Interviewer: The target is a response regulator transcription factor from Clostridioides difficile, with this sequence: MQIDVLIIDGDKNSSQELKNFLEGKGINVYLAYNCKDAIIKIFSKKFDLIFLEIILVDGDGWDFCKKVRSITTCPIIHITYINENQSILNALNSGGDDYLIKPLNLEILYAKVKAILRRMRLICK

The starting binder is this nanobody: EVQLVESGGGLVKPGGSLRLSCAASGFTVRDYLMAWFRQAPGKEREFVSKIYIEGDTYYADSVKGRFTISRDNAKNSLYLQMNSLRAEDTAVYYCARFDVVRYHITKIWGQGTLVTVSS

Where do they meet?

Designer: At a mostly helical patch, where the target's hydrophobic Ile39, Phe43, Val68 and Ile71 lie near its Lys45, Lys46 and Lys67. All structures and binding outcomes here are computed predictions, not measurements. Numbering runs sequentially along each chain, with no antibody scheme.

Interviewer: What does D56G do, in the binder's CDR2?

Designer: It ranks worse than the start, our incumbent. Asp56 forms a salt bridge with target Lys45 and rests against Lys46, hydrogen bonding to its backbone. Glycine has no side chain to do that work, and the variant has no reliable predicted placement.

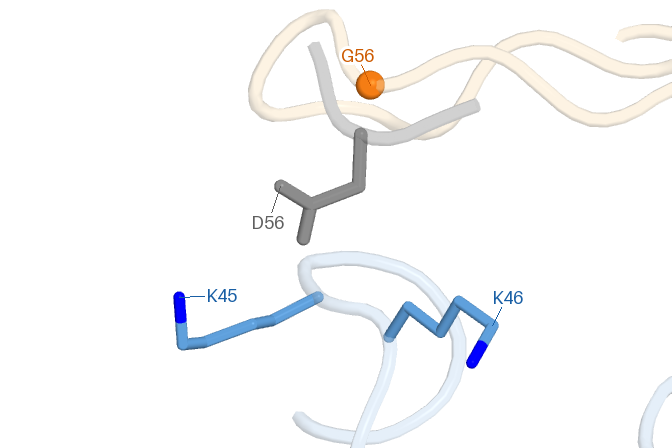
D56G near target Lys45 and Lys46, with the old side chain gray, the new residue orange and the target blue. Throughout, dashed lines are the polar contacts of just the one model drawn; the text counts only contacts that most of the models share.

Interviewer: And Y52F, in the same loop?

Designer: That also ranks worse. Tyr52 lies along the target from Phe43 to Lys46. Phenylalanine keeps the ring, so the hydroxyl appears to matter, but the original contacts don't show why, and the variant's pose is uncertain.

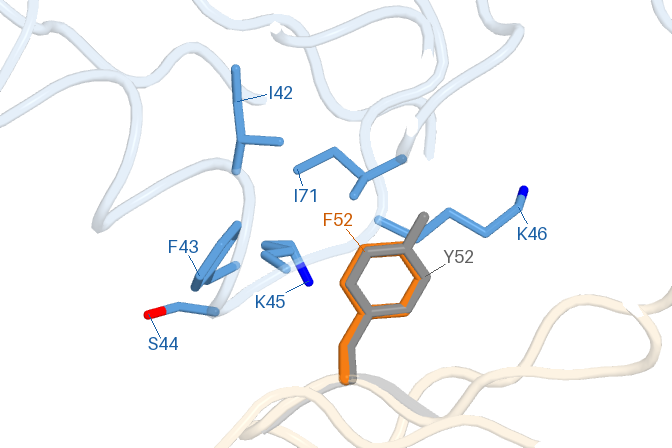
Y52F beside target Ile42 through Lys46, and Ile71.

Interviewer: How does L33I fare in CDR1?

Designer: Worse than the incumbent. Leu33 sits against target Phe43 and Ile71. Isoleucine is similarly hydrophobic but branches closer to the backbone, which may spoil the fit, though there is no dependable pose to confirm it.

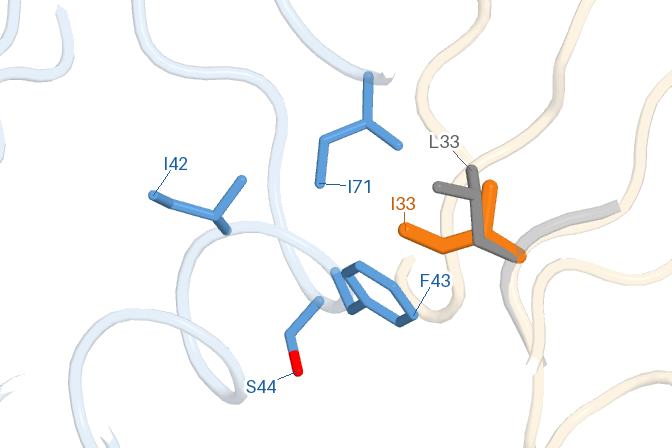
L33I laid onto the earlier pose, near target Phe43 and Ile71.

Interviewer: What about Y58R in CDR2?

Designer: Arginine ranks worse. The binder's Tyr58 leans on target Lys46, so the substitution would put two positive charges close together. Repulsion is a plausible explanation, although the new contacts can't be read with confidence.

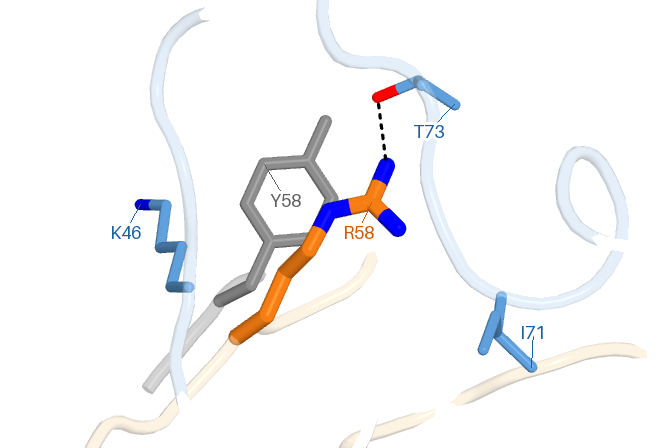
Y58R with target Lys46, Ile71 and Thr73.

Interviewer: And E54A, also in CDR2?

Designer: It ranks worse, with no settled placement. Glu54 touches target Ser44, and their backbones share a hydrogen bond. Alanine could still make that bond, so I infer that the side chain contributes too, perhaps through its negative charge near the target's lysines.

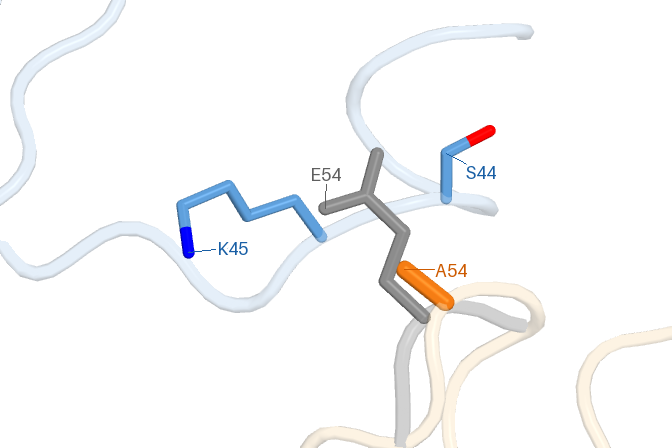
E54A next to target Ser44 and Lys45.

Interviewer: What happens with I53H+Y103W, across CDR2 and CDR3?

Designer: The pair ranks worse. Ile53 contacts target Phe43 and Ser44, bonding backbone to backbone with Phe43. Tyr103 meets target Cys35 and Lys36 and hydrogen bonds to target Asp58. Histidine adds polarity and tryptophan bulk, but the pose is unresolved and neither can be blamed alone.

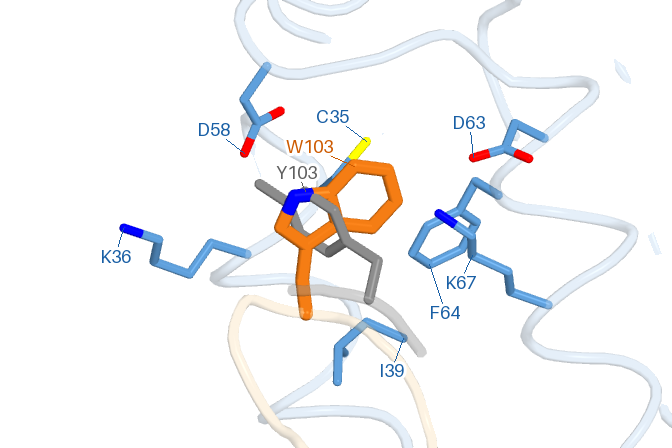
Y103W among target residues including Cys35, Lys36, Asp58 and Lys67.

Interviewer: And Y52D+Y103T?

Designer: This variant ranks worse too. Two aromatic rings give way to short polar side chains, probably sacrificing contact along target Phe43 to Lys46 and around Cys35. No trustworthy pose emerges, and the two effects can't be separated.

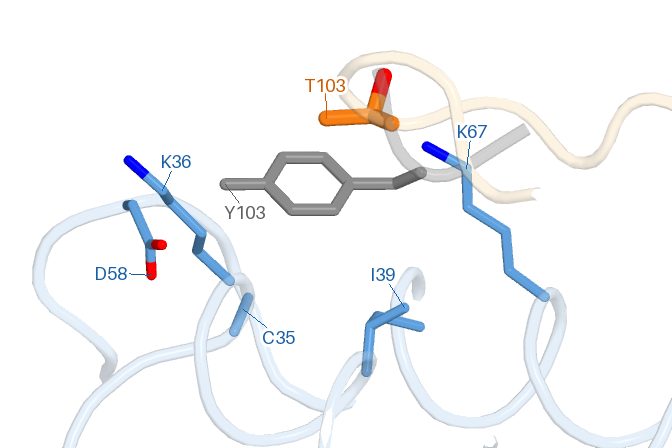
Y103T laid onto the earlier pose, near target Cys35, Lys36 and Asp58.

Interviewer: How about E54D+Y103G?

Designer: It ranks about the same, so the incumbent stays. Asp54 keeps the contacts with target Ser44 and adds a salt bridge to Lys45. Gly103 trades the tyrosine's contacts for a backbone hydrogen bond to target Lys67. Elsewhere, binder Ile105 replaces Val100 against target Ile39, and Asp56 loses its hydrogen bond to target Lys46. Gains and losses may cancel.

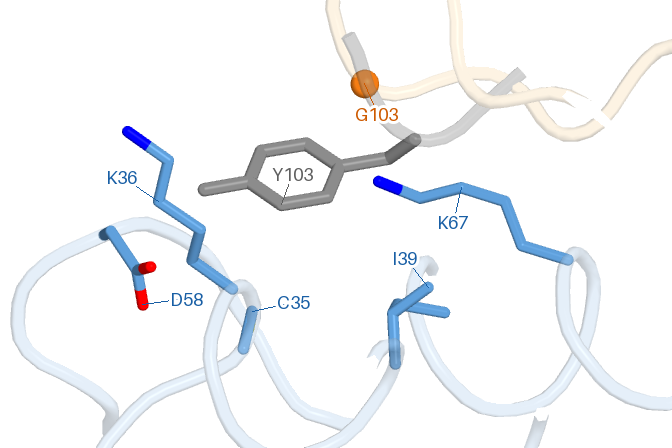
Y103G with target Cys35, Lys36, Ile39, Asp58 and Lys67.

Interviewer: What does I53D do on its own?

Designer: It ranks worse. Aspartate could in principle keep the backbone bond to target Phe43, but it puts a charge where isoleucine meets that aromatic ring. This mismatch may be why the binder finds no clear position.

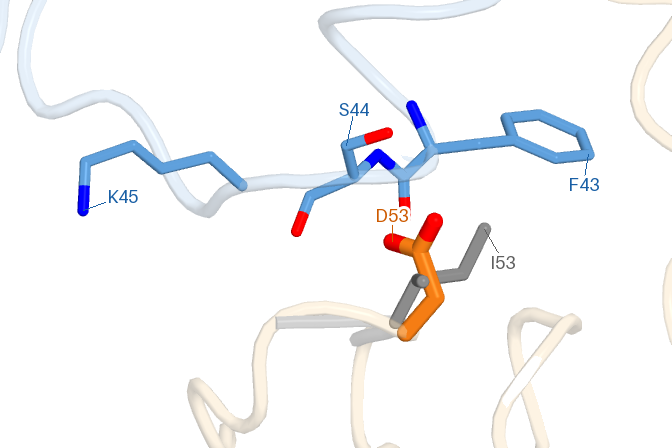
I53D laid onto the earlier pose, beside target Phe43, Ser44 and Lys45.

Interviewer: And K50S, at the beginning of CDR2?

Designer: Serine ranks worse. Lys50 donates a hydrogen bond to the backbone of target Ile71. Serine is probably too short to reach, though the modelled complex is too uncertain to check.

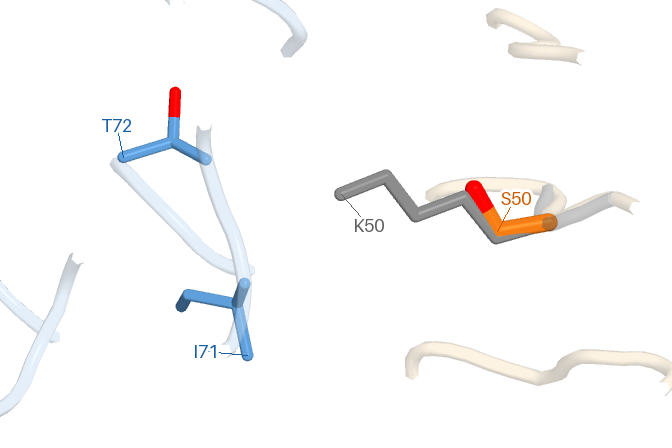
K50S laid onto the earlier pose, near target Ile71 and Thr72.

Interviewer: What comes of F98Y+H104E in CDR3?

Designer: It ranks far better and becomes the incumbent. Tyr98 lies against target Phe43 and Ile71, as phenylalanine does. His104 has no consistent partner, whereas Glu104 forms a salt bridge with target Lys67. Meanwhile, Tyr103 loses its contact with target Cys35 and its hydrogen bond to target Asp58. The new charge pair is a tempting explanation, but no variant isolates either substitution.

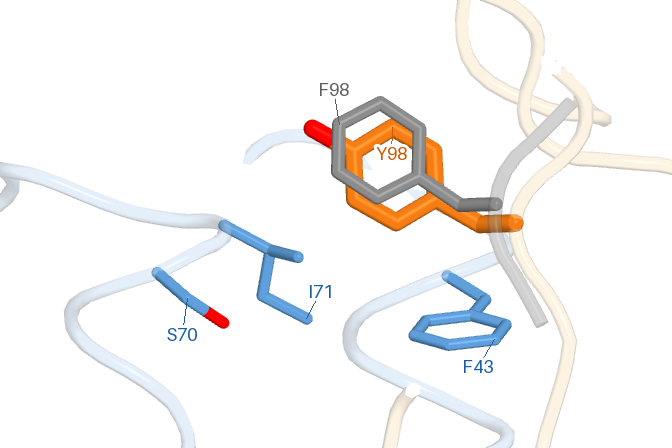
F98Y with target Phe43, Ser70 and Ile71.

Interviewer: From there, how does L33G+D99S do?

Designer: It ranks far worse, and the pose becomes unreliable. In the incumbent, Leu33 presses on target Phe43, while Asp99 in CDR3 only grazes it. Removing leucine could leave a hydrophobic gap, but serine might also alter CDR3's shape, so the blame stays open.

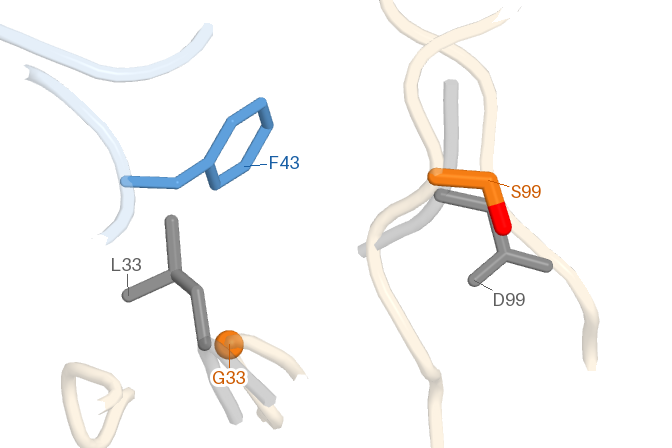
L33G+D99S around target Phe43.

Interviewer: And D56S?

Designer: Far worse than the incumbent. Here Asp56 rests on target Lys46 and hydrogen bonds to its backbone. Ser56 hardly reaches that residue, and a new contact between binder Glu54 and target Lys45 doesn't compensate. Together with glycine's result, this suggests the position needs aspartate's reach or charge.

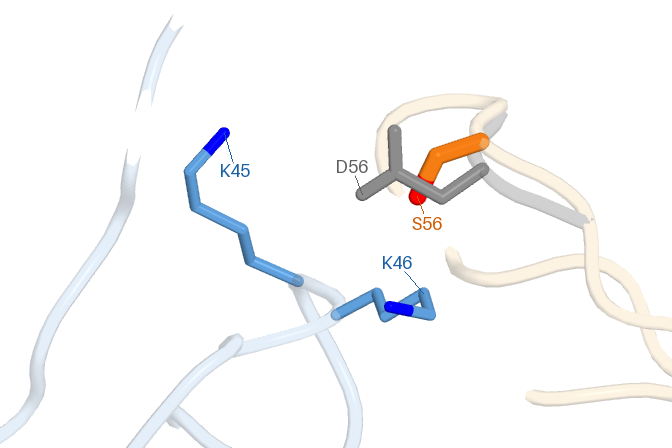
D56S beside target Lys45 and Lys46.

Interviewer: What about V100Y in CDR3?

Designer: That ranks better and is carried forward. The incumbent's Val100 contacts only target Phe43, while Tyr100 spans Ile39 as well. The larger ring presumably covers more of this hydrophobic helix face.

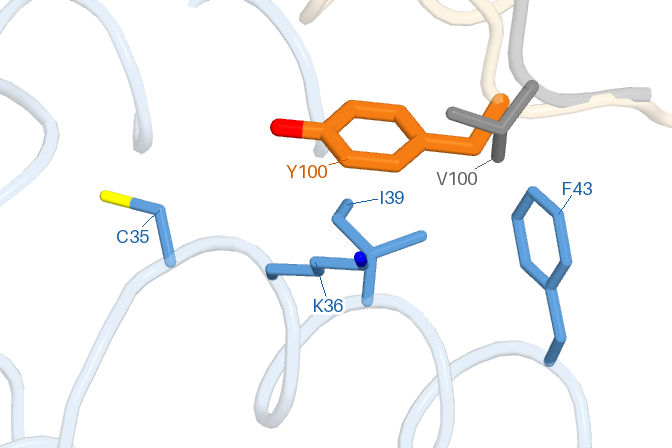
V100Y with target Cys35, Lys36, Ile39 and Phe43.

Interviewer: How does I53V compare?

Designer: It ranks about level, so isoleucine stays. Valine keeps the backbone bond to target Phe43 and the contact with Ser44. It no longer nestles against Phe43, but binder Tyr52 now does, which may offset the smaller side chain.

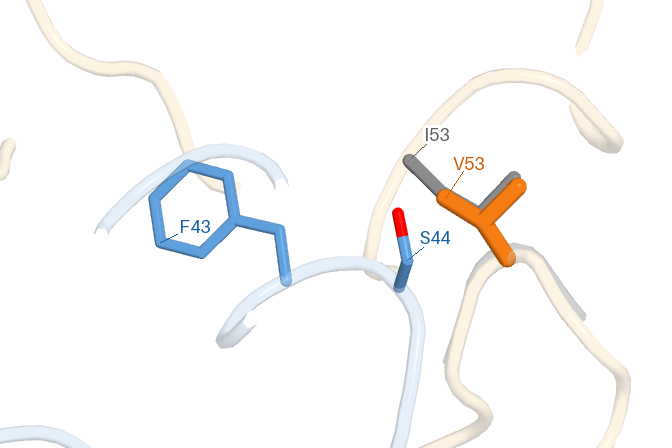
I53V next to target Phe43 and Ser44.

Interviewer: And Y58D?

Designer: Aspartate ranks better, giving a new incumbent. Where tyrosine simply leans on target Lys46, binder Asp58 forms a salt bridge with it. Binder Leu33 and Lys50 also gain packing against target Ile71. Since arginine here ranks worse, complementary charge is the likely reason.

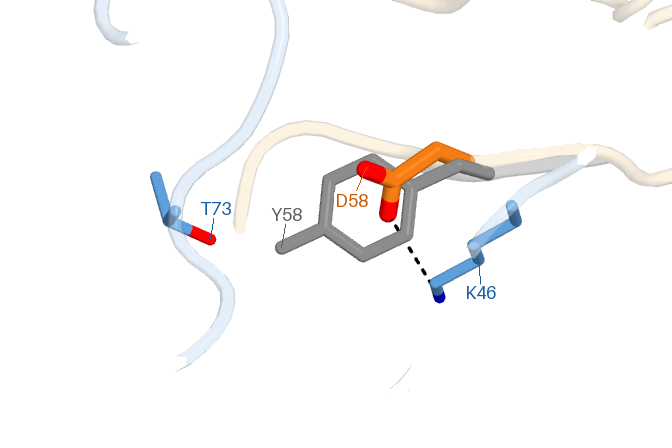
Y58D near target Lys46 and Thr73.

Interviewer: Which design is best overall?

Designer: The one carrying Y58D+F98Y+V100Y+H104E. It ranks far better than the start, with a confidently predicted interface. Its sequence is: EVQLVESGGGLVKPGGSLRLSCAASGFTVRDYLMAWFRQAPGKEREFVSKIYIEGDTDYADSVKGRFTISRDNAKNSLYLQMNSLRAEDTAVYYCARYDYVRYEITKIWGQGTLVTVSS

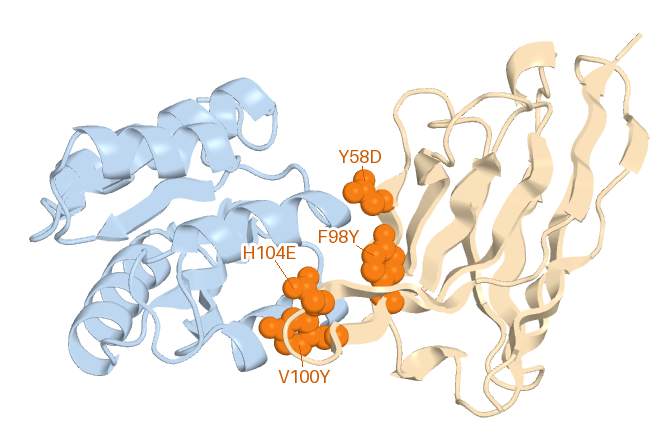
The whole final complex, with the target pale blue, the binder pale orange and the side chains of Y58D+F98Y+V100Y+H104E as orange spheres.

Interviewer: So what does this target want from a binder?

Designer: The predictions favor a hydrophobic center with acidic residues around it. The binder's Leu33, Tyr98, Tyr100 and Ile105 together cover target Ile39, Phe43, Val68 and Ile71. Its Asp56, Asp58 and Glu104 pair with target Lys45, Lys46 and Lys67 respectively, though Glu104 and Tyr98 are supported only as a pair.

In CDR2, they favor a long Lys50 reaching the backbone of target Ile71, tyrosine at 52, isoleucine or valine at 53, and probably an acid at 54, with those last two positions bonding to the backbone of target Phe43 and Ser44. The needs of binder position 103 are less clear, since it never changes alone.

On the binder, the predictions argue against a positive charge at 58, an acid at 53, and shrinking 50 to serine, 54 to alanine, or 56 to glycine or serine. Even the conservative L33I and Y52F rank worse, so those positions appear to need more than broadly similar chemistry.